# Fitting an antibody to a saposin domain

How does an antibody hold a surface where greasy side chains lie right beside acids? Covering the former sheds water favorably, while burying the latter is costly without hydrogen-bond partners. That is the problem posed by this largely helical site on a saposin B-type domain-containing protein from Diabrotica balteata.

Our target: MKTTLFLAVLACVGLTVYGQKNDFFCDTCVSFATAIQNFVKEEIPLDQVEKDAQALCDLLPGDLKTFCEKDLLPEVEKIYNAVSSTSPQEICQDLELC

Our starting antibody Fv: VH: EVQLQESGPSLVKPSQTLSLTCSVTGDSITSGYWSWIRKFPGNKLEYMGYILTSGYAIYHPSLKSRISITRDTSKNQHYLQLSSVTTEDTATYYCANAKLDYWGEGTLVTVSA VL: DIVLTQSPATLSVTPGDSVSLSCRASQSVGFFLHWYQQKSHESPRLLIKYISELQSGIPSRFSGSGSGTDFTLSINSVETEDFGMYFCQQGLNFPFTFGGGTKLEIK

The predicted pose of the binder on its target:
Amino acid sequence: MKTTLFLAVLACVGLTVYGQKNDFFCDTCVSFATAIQNFVKEEIPLDQVEKDAQALCDLLPGDLKTFCEKDLLPEVEKIYNAVSSTSPQEICQDLELC
Amino acid sequence: EVQLQESGPSLVKPSQTLSLTCSVTGDSITSGYWSWIRKFPGNKLEYMGYILTSGYAIYHPSLKSRISITRDTSKNQHYLQLSSVTTEDTATYYCANAKLDYWGEGTLVTVSA
Amino acid sequence: DIVLTQSPATLSVTPGDSVSLSCRASQSVGFFLHWYQQKSHESPRLLIKYISELQSGIPSRFSGSGSGTDFTLSINSVETEDFGMYFCQQGLNFPFTFGGGTKLEIK
Repeated sequence: MKTTLFLAVLACVGLTVYGQKNDFFCDTCVSFATAIQNFVKEEIPLDQVEKDAQALCDLLPGDLKTFCEKDLLPEVEKIYNAVSSTSPQEICQDLELC
Repeated sequence: EVQLQESGPSLVKPSQTLSLTCSVTGDSITSGYWSWIRKFPGNKLEYMGYILTSGYAIYHPSLKSRISITRDTSKNQHYLQLSSVTTEDTATYYCANAKLDYWGEGTLVTVSA
Repeated sequence: DIVLTQSPATLSVTPGDSVSLSCRASQSVGFFLHWYQQKSHESPRLLIKYISELQSGIPSRFSGSGSGTDFTLSINSVETEDFGMYFCQQGLNFPFTFGGGTKLEIK
């Protein structure tokens, strides 16, 4: 049901179909890692970032929220520790989401 | 029904601190992120920063040395302070939720001597 | 900062015309591209989120398309209530940024 609703929305625009779903997961990972990178730049401690990370997922629509909760939230500490030396794009490639 | 309302002075002198209040009804300010945006004369919009569920804030880098976003959870309000203002800070100031689908009415703040 | 360039700056049309407004990003914003309408003396109103998802309550004559760096807001058969400013906004990289706007006005 979730996937069907998402595809129906994409089909209405005529440009993106089933095959672009993986690009959305990559974009979502990059957005999530970028937000954590900014939290690290503001010196927000890991335990507070972990508490705030659910709210990042809550901003996302439908299947992307579920993807964020299932596949990104468990990686928060790993991302937090990596963003000072590794770009969000590279982190998401290392997580095999890009 | 989430509603947001900005309040504060409409005229501020250069070098002073601009202080605005955003009052939120219909949702708890601890359940998500909340934003401040301003619109300059000439229709340029700037995302100033946002406050996290934890109470920490993230600021536009150009404003970081003089901006503060804080909250009072018992009043369900969040606040913008911008220090050392100049005439270039003259703008309409909006508060909004993180998704930017709920905006306050906006308040024009003029910085002039 | 990601710069969003909107064109044209002003678009003069007659009600019933169909129009397209352009937004170009200085680097890829993924699907984190949103569109707002702002009428005189009003707050911005979210029209379209994530390139093409129509916000609840927005008429179906509005649609969005594009990918990566090039995005379009389309209005099929402009109505008199549609005149005003239109802004694109990227939500991928902080600081989040807005385009300079397109003014849709009556010819």

All structures and binding effects here are computed predictions, and they may be mistaken. Numbering runs sequentially along each chain. Antibody residues are marked heavy or light; the rest belong to the target.

## Leucine in place of light Phe32

We begin in CDR-L1, where this ring rests on Asp27, Thr28, Ser31 and Leu60. With leucine, the antibody is predicted to bind more loosely. The smaller side chain only grazes Ser31, so the ring's breadth seems to matter.

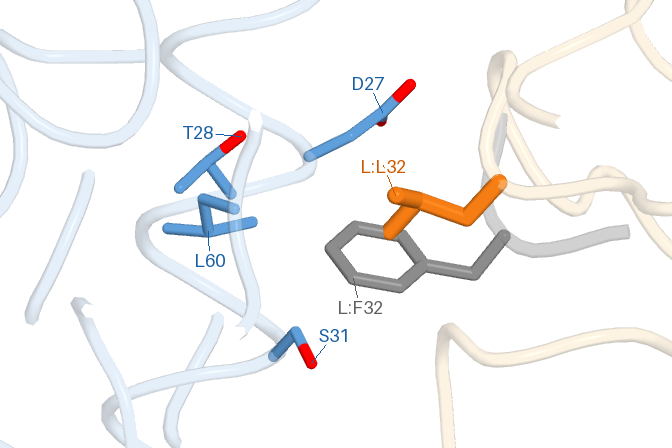
Leucine (orange) in place of light Phe32 (gray), with target residues Asp27, Thr28, Ser31 and Leu60 in blue. Each close-up shows one of several predicted models, with close polar atoms joined by dashes; a bond that most other predictions lack is treated as absent in the text.

## Lysine in place of heavy Thr53, methionine in place of heavy Ala98, isoleucine in place of light Ser52

The threonine hydrogen-bonds to Asp52 through backbone and side chain, the alanine touches Leu59, and the serine has no lasting contact. Against the starting design, predicted binding is weaker. Lysine trades Asp52 for a salt bridge to Asp58, and heavy Tyr33 also lets go of Asp52. That may be a poor exchange, though any of the three could contribute.

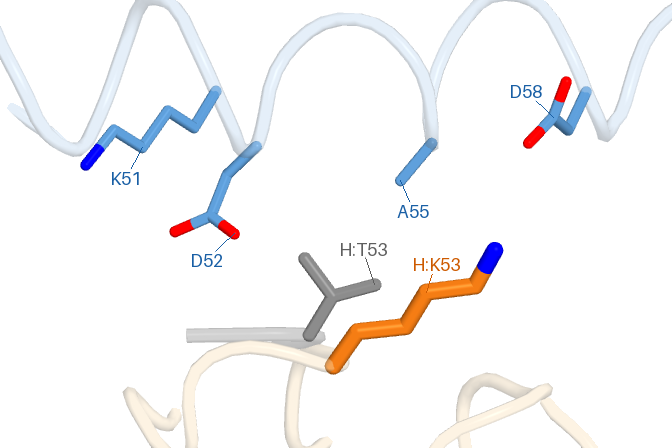
Lysine in place of heavy Thr53, near Asp52 and Asp58.

## Valine in place of heavy Thr53

Here the threonine, with its two bonds to Asp52, changes alone. This variant is modelled as the tighter binder and becomes the best design so far. Valine keeps the branched shape and the backbone bond; perhaps the hydroxyl never repaid the cost of leaving water.

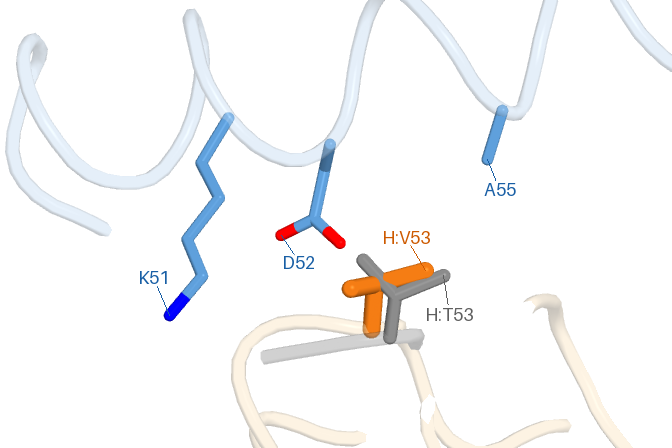
Valine in place of heavy Thr53, beside Lys51, Asp52 and Ala55.

## Tryptophan in place of heavy Leu52, aspartate in place of heavy Val53, tyrosine in place of light Leu92

The heavy leucine lies against Phe39 and Asp52, the valine bonds to Asp52, and the light leucine touches Ser31. After these substitutions, the antibody is expected to bind far more loosely. Both rings add contacts, but the aspartate holds nothing, and heavy Tyr33 loses Asp52 and Ala55. Repulsion between acids is one plausible cause.

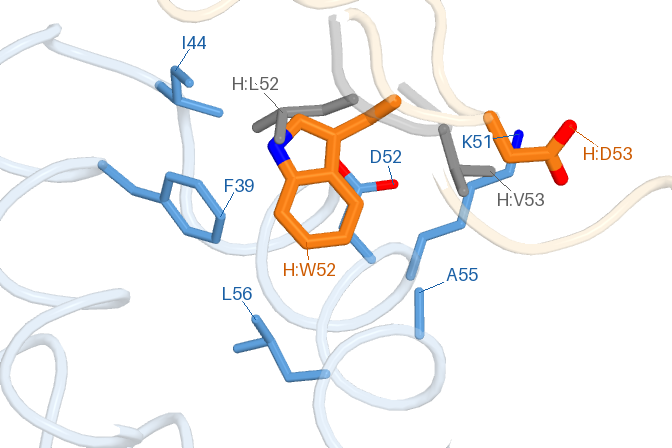
Tryptophan in place of heavy Leu52 and aspartate in place of heavy Val53, near Phe39, Asp52 and Leu56.

## Threonine in place of heavy Leu52

Now only the leucine against Phe39 and Asp52 changes. The variant and the best design so far are predicted to bind about equally, so leucine stays. Threonine keeps both contacts and hydrogen-bonds to Asp52, a gain that desolvation may cancel.

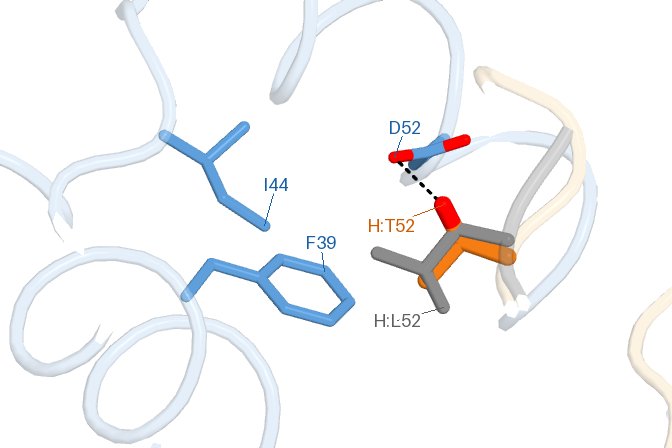
Threonine in place of heavy Leu52, beside Phe39 and Asp52.

## Glutamate in place of light Tyr50

This CDR-L2 tyrosine hydrogen-bonds to the backbone of Leu59 and leans on Pro61. The variant is modelled as the looser binder. Glutamate still reaches Pro61 but loses the bond, presumably because a carboxylate has no hydrogen to donate.

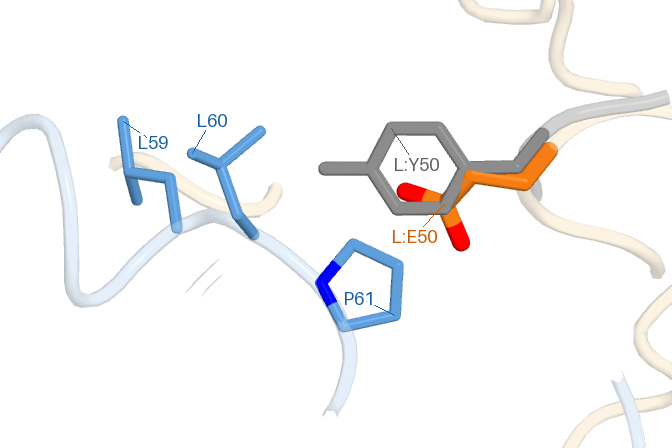
Glutamate in place of light Tyr50, near Leu59 and Pro61.

## Arginine in place of light Phe31

This ring sits against Phe24 and Asp27. With arginine, the antibody is predicted to bind far more loosely. Arginine touches Phe24 and Leu64 and forms no salt bridge with Asp27, apparently leaving its charge in greasy company.

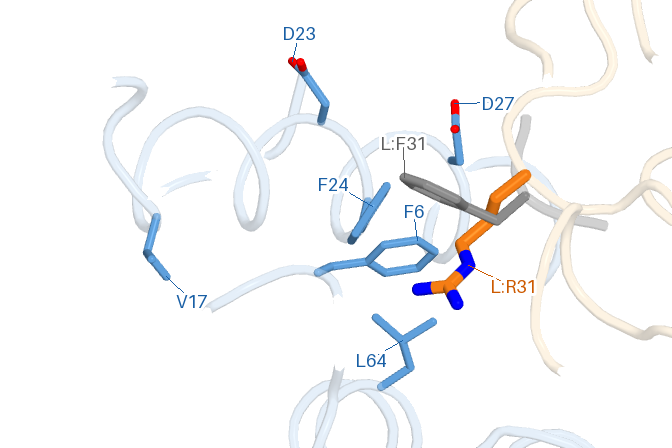
Arginine in place of light Phe31, among Phe24, Asp27 and Leu64.

## Glutamate in place of light Gly30

The neighboring glycine just brushes Asp27. Against the best design so far, predicted binding is weaker. Glutamate brings its negative charge up to Asp27, and light Phe32 loses Thr28, suggesting both repulsion and crowding.

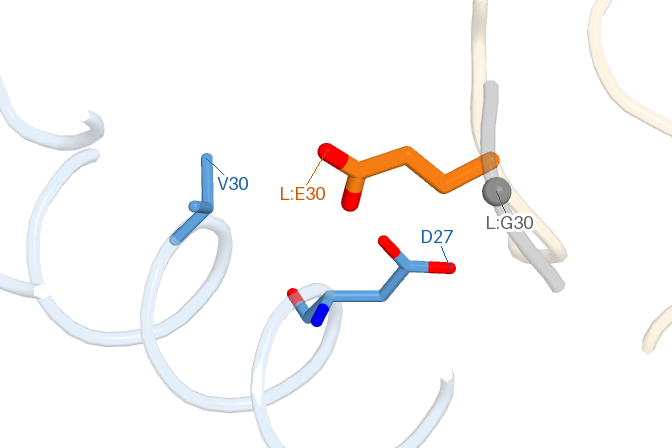
Glutamate in place of light Gly30, near Asp27 and Val30.

## Isoleucine in place of heavy Tyr56

In CDR-H2, this tyrosine spans Ile44, Pro45 and Gln48. The variant's computed hold on the target is looser. Isoleucine reaches only Ile44, so hydrophobicity without the ring's reach seems insufficient.

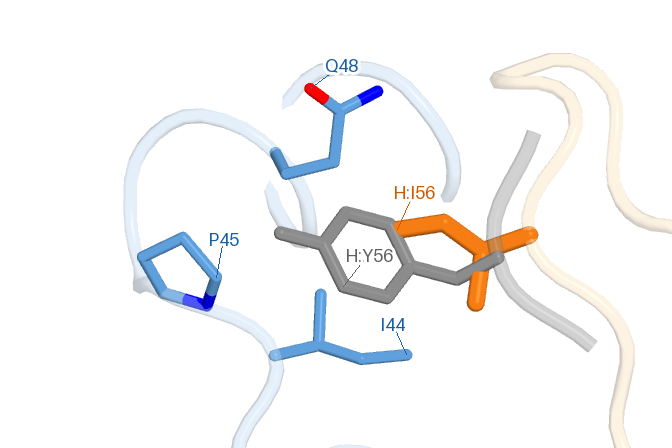
Isoleucine in place of heavy Tyr56, beside Ile44, Pro45 and Gln48.

## Alanine in place of heavy Tyr56, asparagine in place of light Gly30, glutamate in place of light Asn93

The tyrosine covers that same patch, while the glycine skims Asp27 and the original asparagine skims Thr34. After these substitutions, the antibody is expected to bind more loosely. Alanine retains only Ile44, and glutamate finds no partner. The new asparagine bonds to Asp27, yet light Phe32 again loses Thr28. We cannot separate these effects.

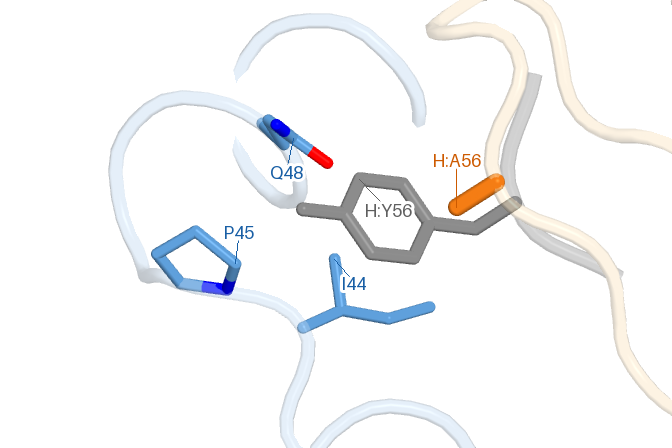
Alanine in place of heavy Tyr56, beside Ile44, Pro45 and Gln48.

## Phenylalanine in place of light Leu92

This CDR-L3 leucine touches only Ser31. Predicted binding is tighter, and we carry the substitution forward. The ring extends across Asp27, Val30 and Ser31, and a backbone hydrogen bond to Ser31 appears. Wider coverage probably helps; tyrosine made similar contacts earlier, but its companions may have masked any benefit.

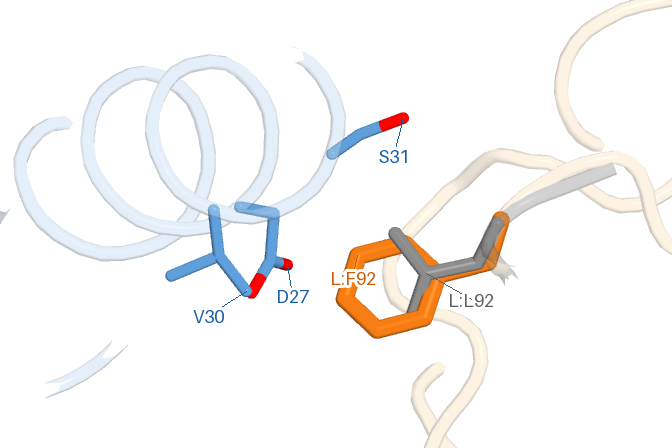
Phenylalanine in place of light Leu92, against Asp27, Val30 and Ser31.

## Aspartate in place of heavy Ser54, arginine in place of light Gly30, methionine in place of light Phe92

The serine touches Gln48 and bonds twice to Asp52, the glycine is near Asp27, and the ring covers Asp27, Val30 and Ser31. This variant is predicted to be far looser. It has no reliable modelled placement, so contacts cannot tell us why.

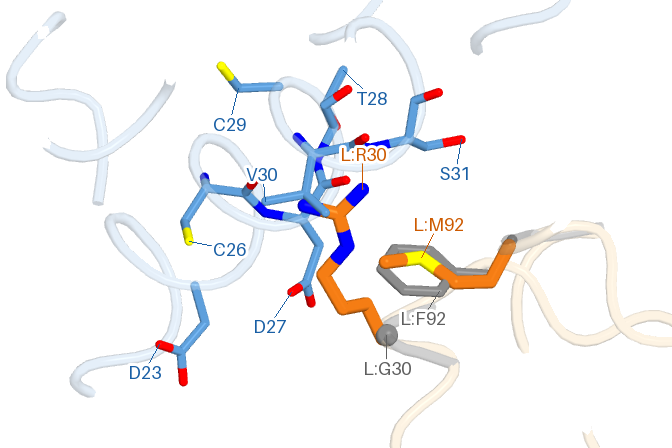
Methionine in place of light Phe92 and arginine in place of light Gly30, overlaid on the earlier pose near Asp27, Val30 and Ser31.

## Methionine in place of heavy Tyr33, asparagine in place of heavy Tyr50, glutamate in place of heavy Ser54

Heavy Tyr33 bonds to the backbone of Asp52 and covers that residue, Ala55 and Leu56. Heavy Tyr50 grazes Phe39, and the serine holds Asp52. After these substitutions, the antibody is expected to bind far more loosely. It shifts on the target, methionine meeting Ala55 and Leu59, glutamate meeting Lys51, and asparagine nothing. Heavy positions 33, 53 and 54 all lose Asp52, which may explain the drop.

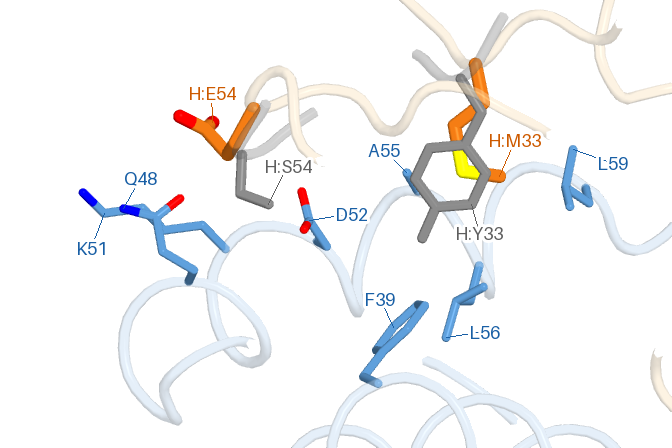
Methionine in place of heavy Tyr33 and glutamate in place of heavy Ser54, around Lys51, Asp52, Ala55 and Leu59.

## Leucine in place of light Phe94

This ring makes only glancing contact with Asn38. Against the best design so far, predicted binding is far weaker. Leucine settles against Asn38 and heavy Tyr33 loses some contact with Asp52, which hardly explains so large a fall. The ring might support the surrounding loops.

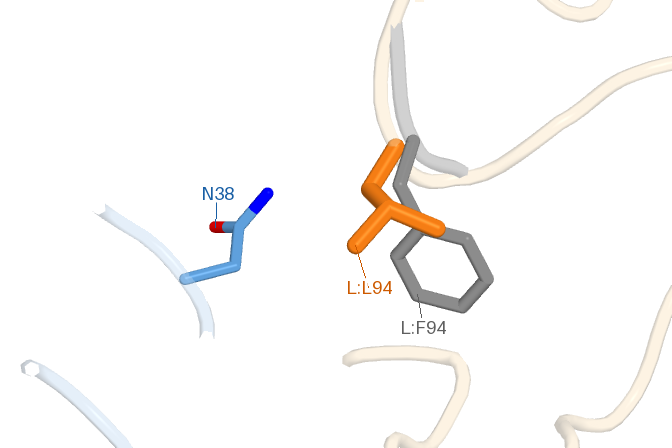
Leucine in place of light Phe94, beside Asn38.

## Valine in place of heavy Ile29, phenylalanine in place of heavy Tyr33, asparagine in place of light Gln55

Of these, only the tyrosine steadily touches the target, at Asp52, Ala55 and Leu56. The variant is modelled as the tighter binder, and we keep all three substitutions. Phenylalanine gives up the hydrogen bond, preserves the packing and adds Leu59, while the other two remain out of contact. A plain ring may suit this greasy patch, but its effect is not isolated.

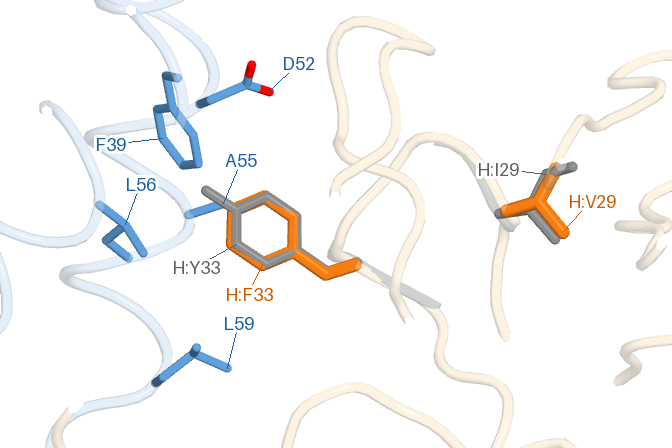
Phenylalanine in place of heavy Tyr33 and valine in place of heavy Ile29, with Asp52, Ala55, Leu56 and Leu59.

## Aspartate in place of light Phe31

The ring now contacts Phe24, Asp27 and Leu64. With aspartate, the antibody is predicted to bind more loosely. Only Phe24 remains, and light Phe32 loses Asp27. Taken with arginine, this suggests that neither charge replaces the ring's packing.

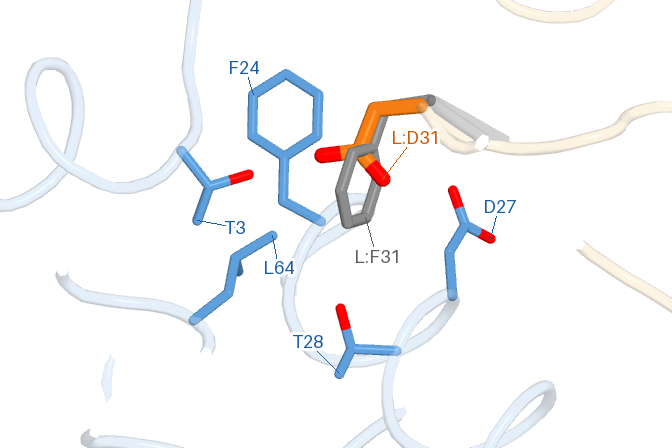
Aspartate in place of light Phe31, near Phe24, Asp27 and Leu64.

## Histidine in place of heavy Tyr50, proline in place of heavy Ser54, leucine in place of light Phe94

The two rings skim Phe39 and Asn38, respectively, and the serine bonds twice to Asp52. Predicted binding is far weaker, and the placement is too uncertain to read contacts. Proline lacks both a hydroxyl and a backbone NH, but the leucine was already costly alone.

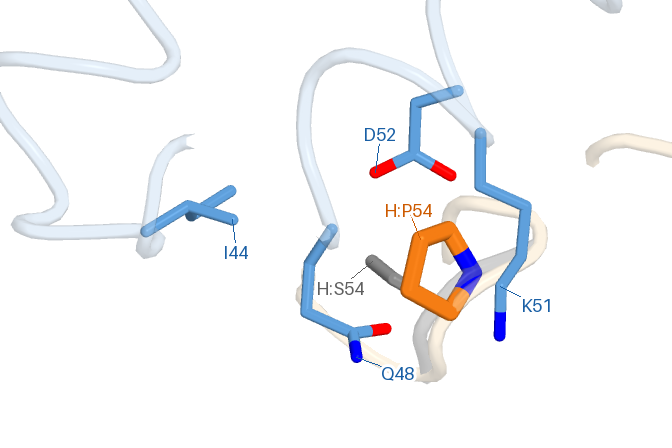
Proline in place of heavy Ser54, overlaid on the earlier pose near Gln48 and Asp52.

## Aspartate in place of heavy Tyr56

We return to the tyrosine over Ile44, Pro45 and Gln48. This variant's computed hold is looser than that of the best design so far. Like isoleucine and alanine, aspartate keeps only Ile44, again pointing to lost coverage.

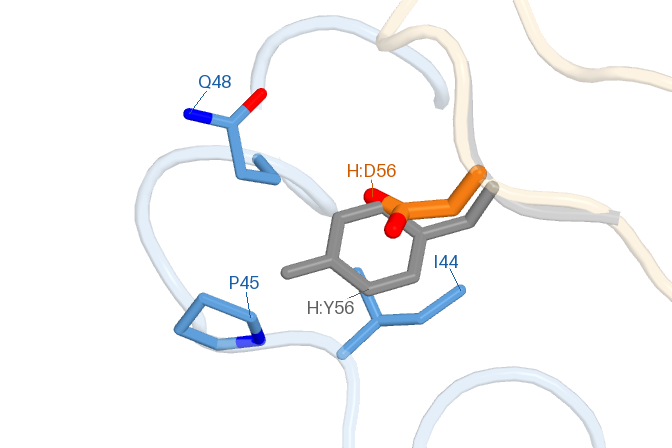
Aspartate in place of heavy Tyr56, beside Ile44, Pro45 and Gln48.

## What this target wants

The best design overall carries heavy Val29, Phe33 and Val53 with light Asn55 and Phe92. It is predicted to bind far more tightly than the start, through a confidently modelled interface.

Its sequence: VH: EVQLQESGPSLVKPSQTLSLTCSVTGDSVTSGFWSWIRKFPGNKLEYMGYILVSGYAIYHPSLKSRISITRDTSKNQHYLQLSSVTTEDTATYYCANAKLDYWGEGTLVTVSA VL: DIVLTQSPATLSVTPGDSVSLSCRASQSVGFFLHWYQQKSHESPRLLIKYISELNSGIPSRFSGSGSGTDFTLSINSVETEDFGMYFCQQGFNFPFTFGGGTKLEIK

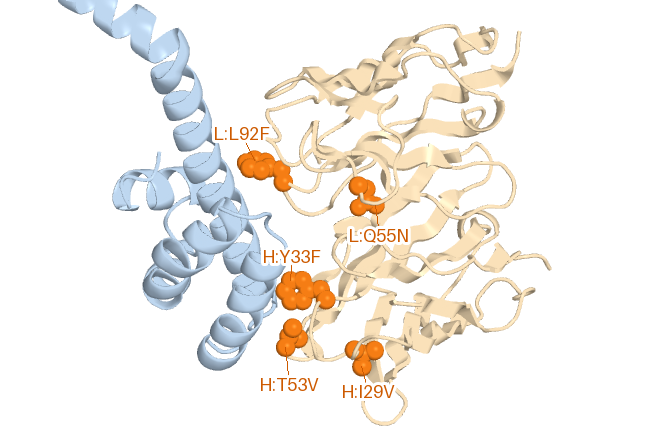
The final complex, with the target pale blue, the antibody pale orange and the substituted side chains as orange spheres.

The predictions favor broad aromatic coverage: light Phe31, Phe32 and Phe92 around Asp27, heavy Phe33 over Ala55, Leu56 and Leu59, and heavy Tyr56 across Ile44, Pro45 and Gln48. They also favor keeping light Tyr50, with its bond to Leu59, and light Phe94, despite its slight contact.

Around Asp52, they favor small, neutral residues: heavy Val53 offering its backbone, heavy Ser54 offering backbone and hydroxyl, and leucine or threonine at heavy position 52. The salt bridge from heavy Lys64 to Glu42 is present in both the starting and final designs but remains untested.

What they discourage is shrinking the rings, adding a side chain at light Gly30, or bringing new charges close to Asp27 and Asp52. Even on this acidic surface, the modelled advantage lies with well-fitted, uncharged side chains.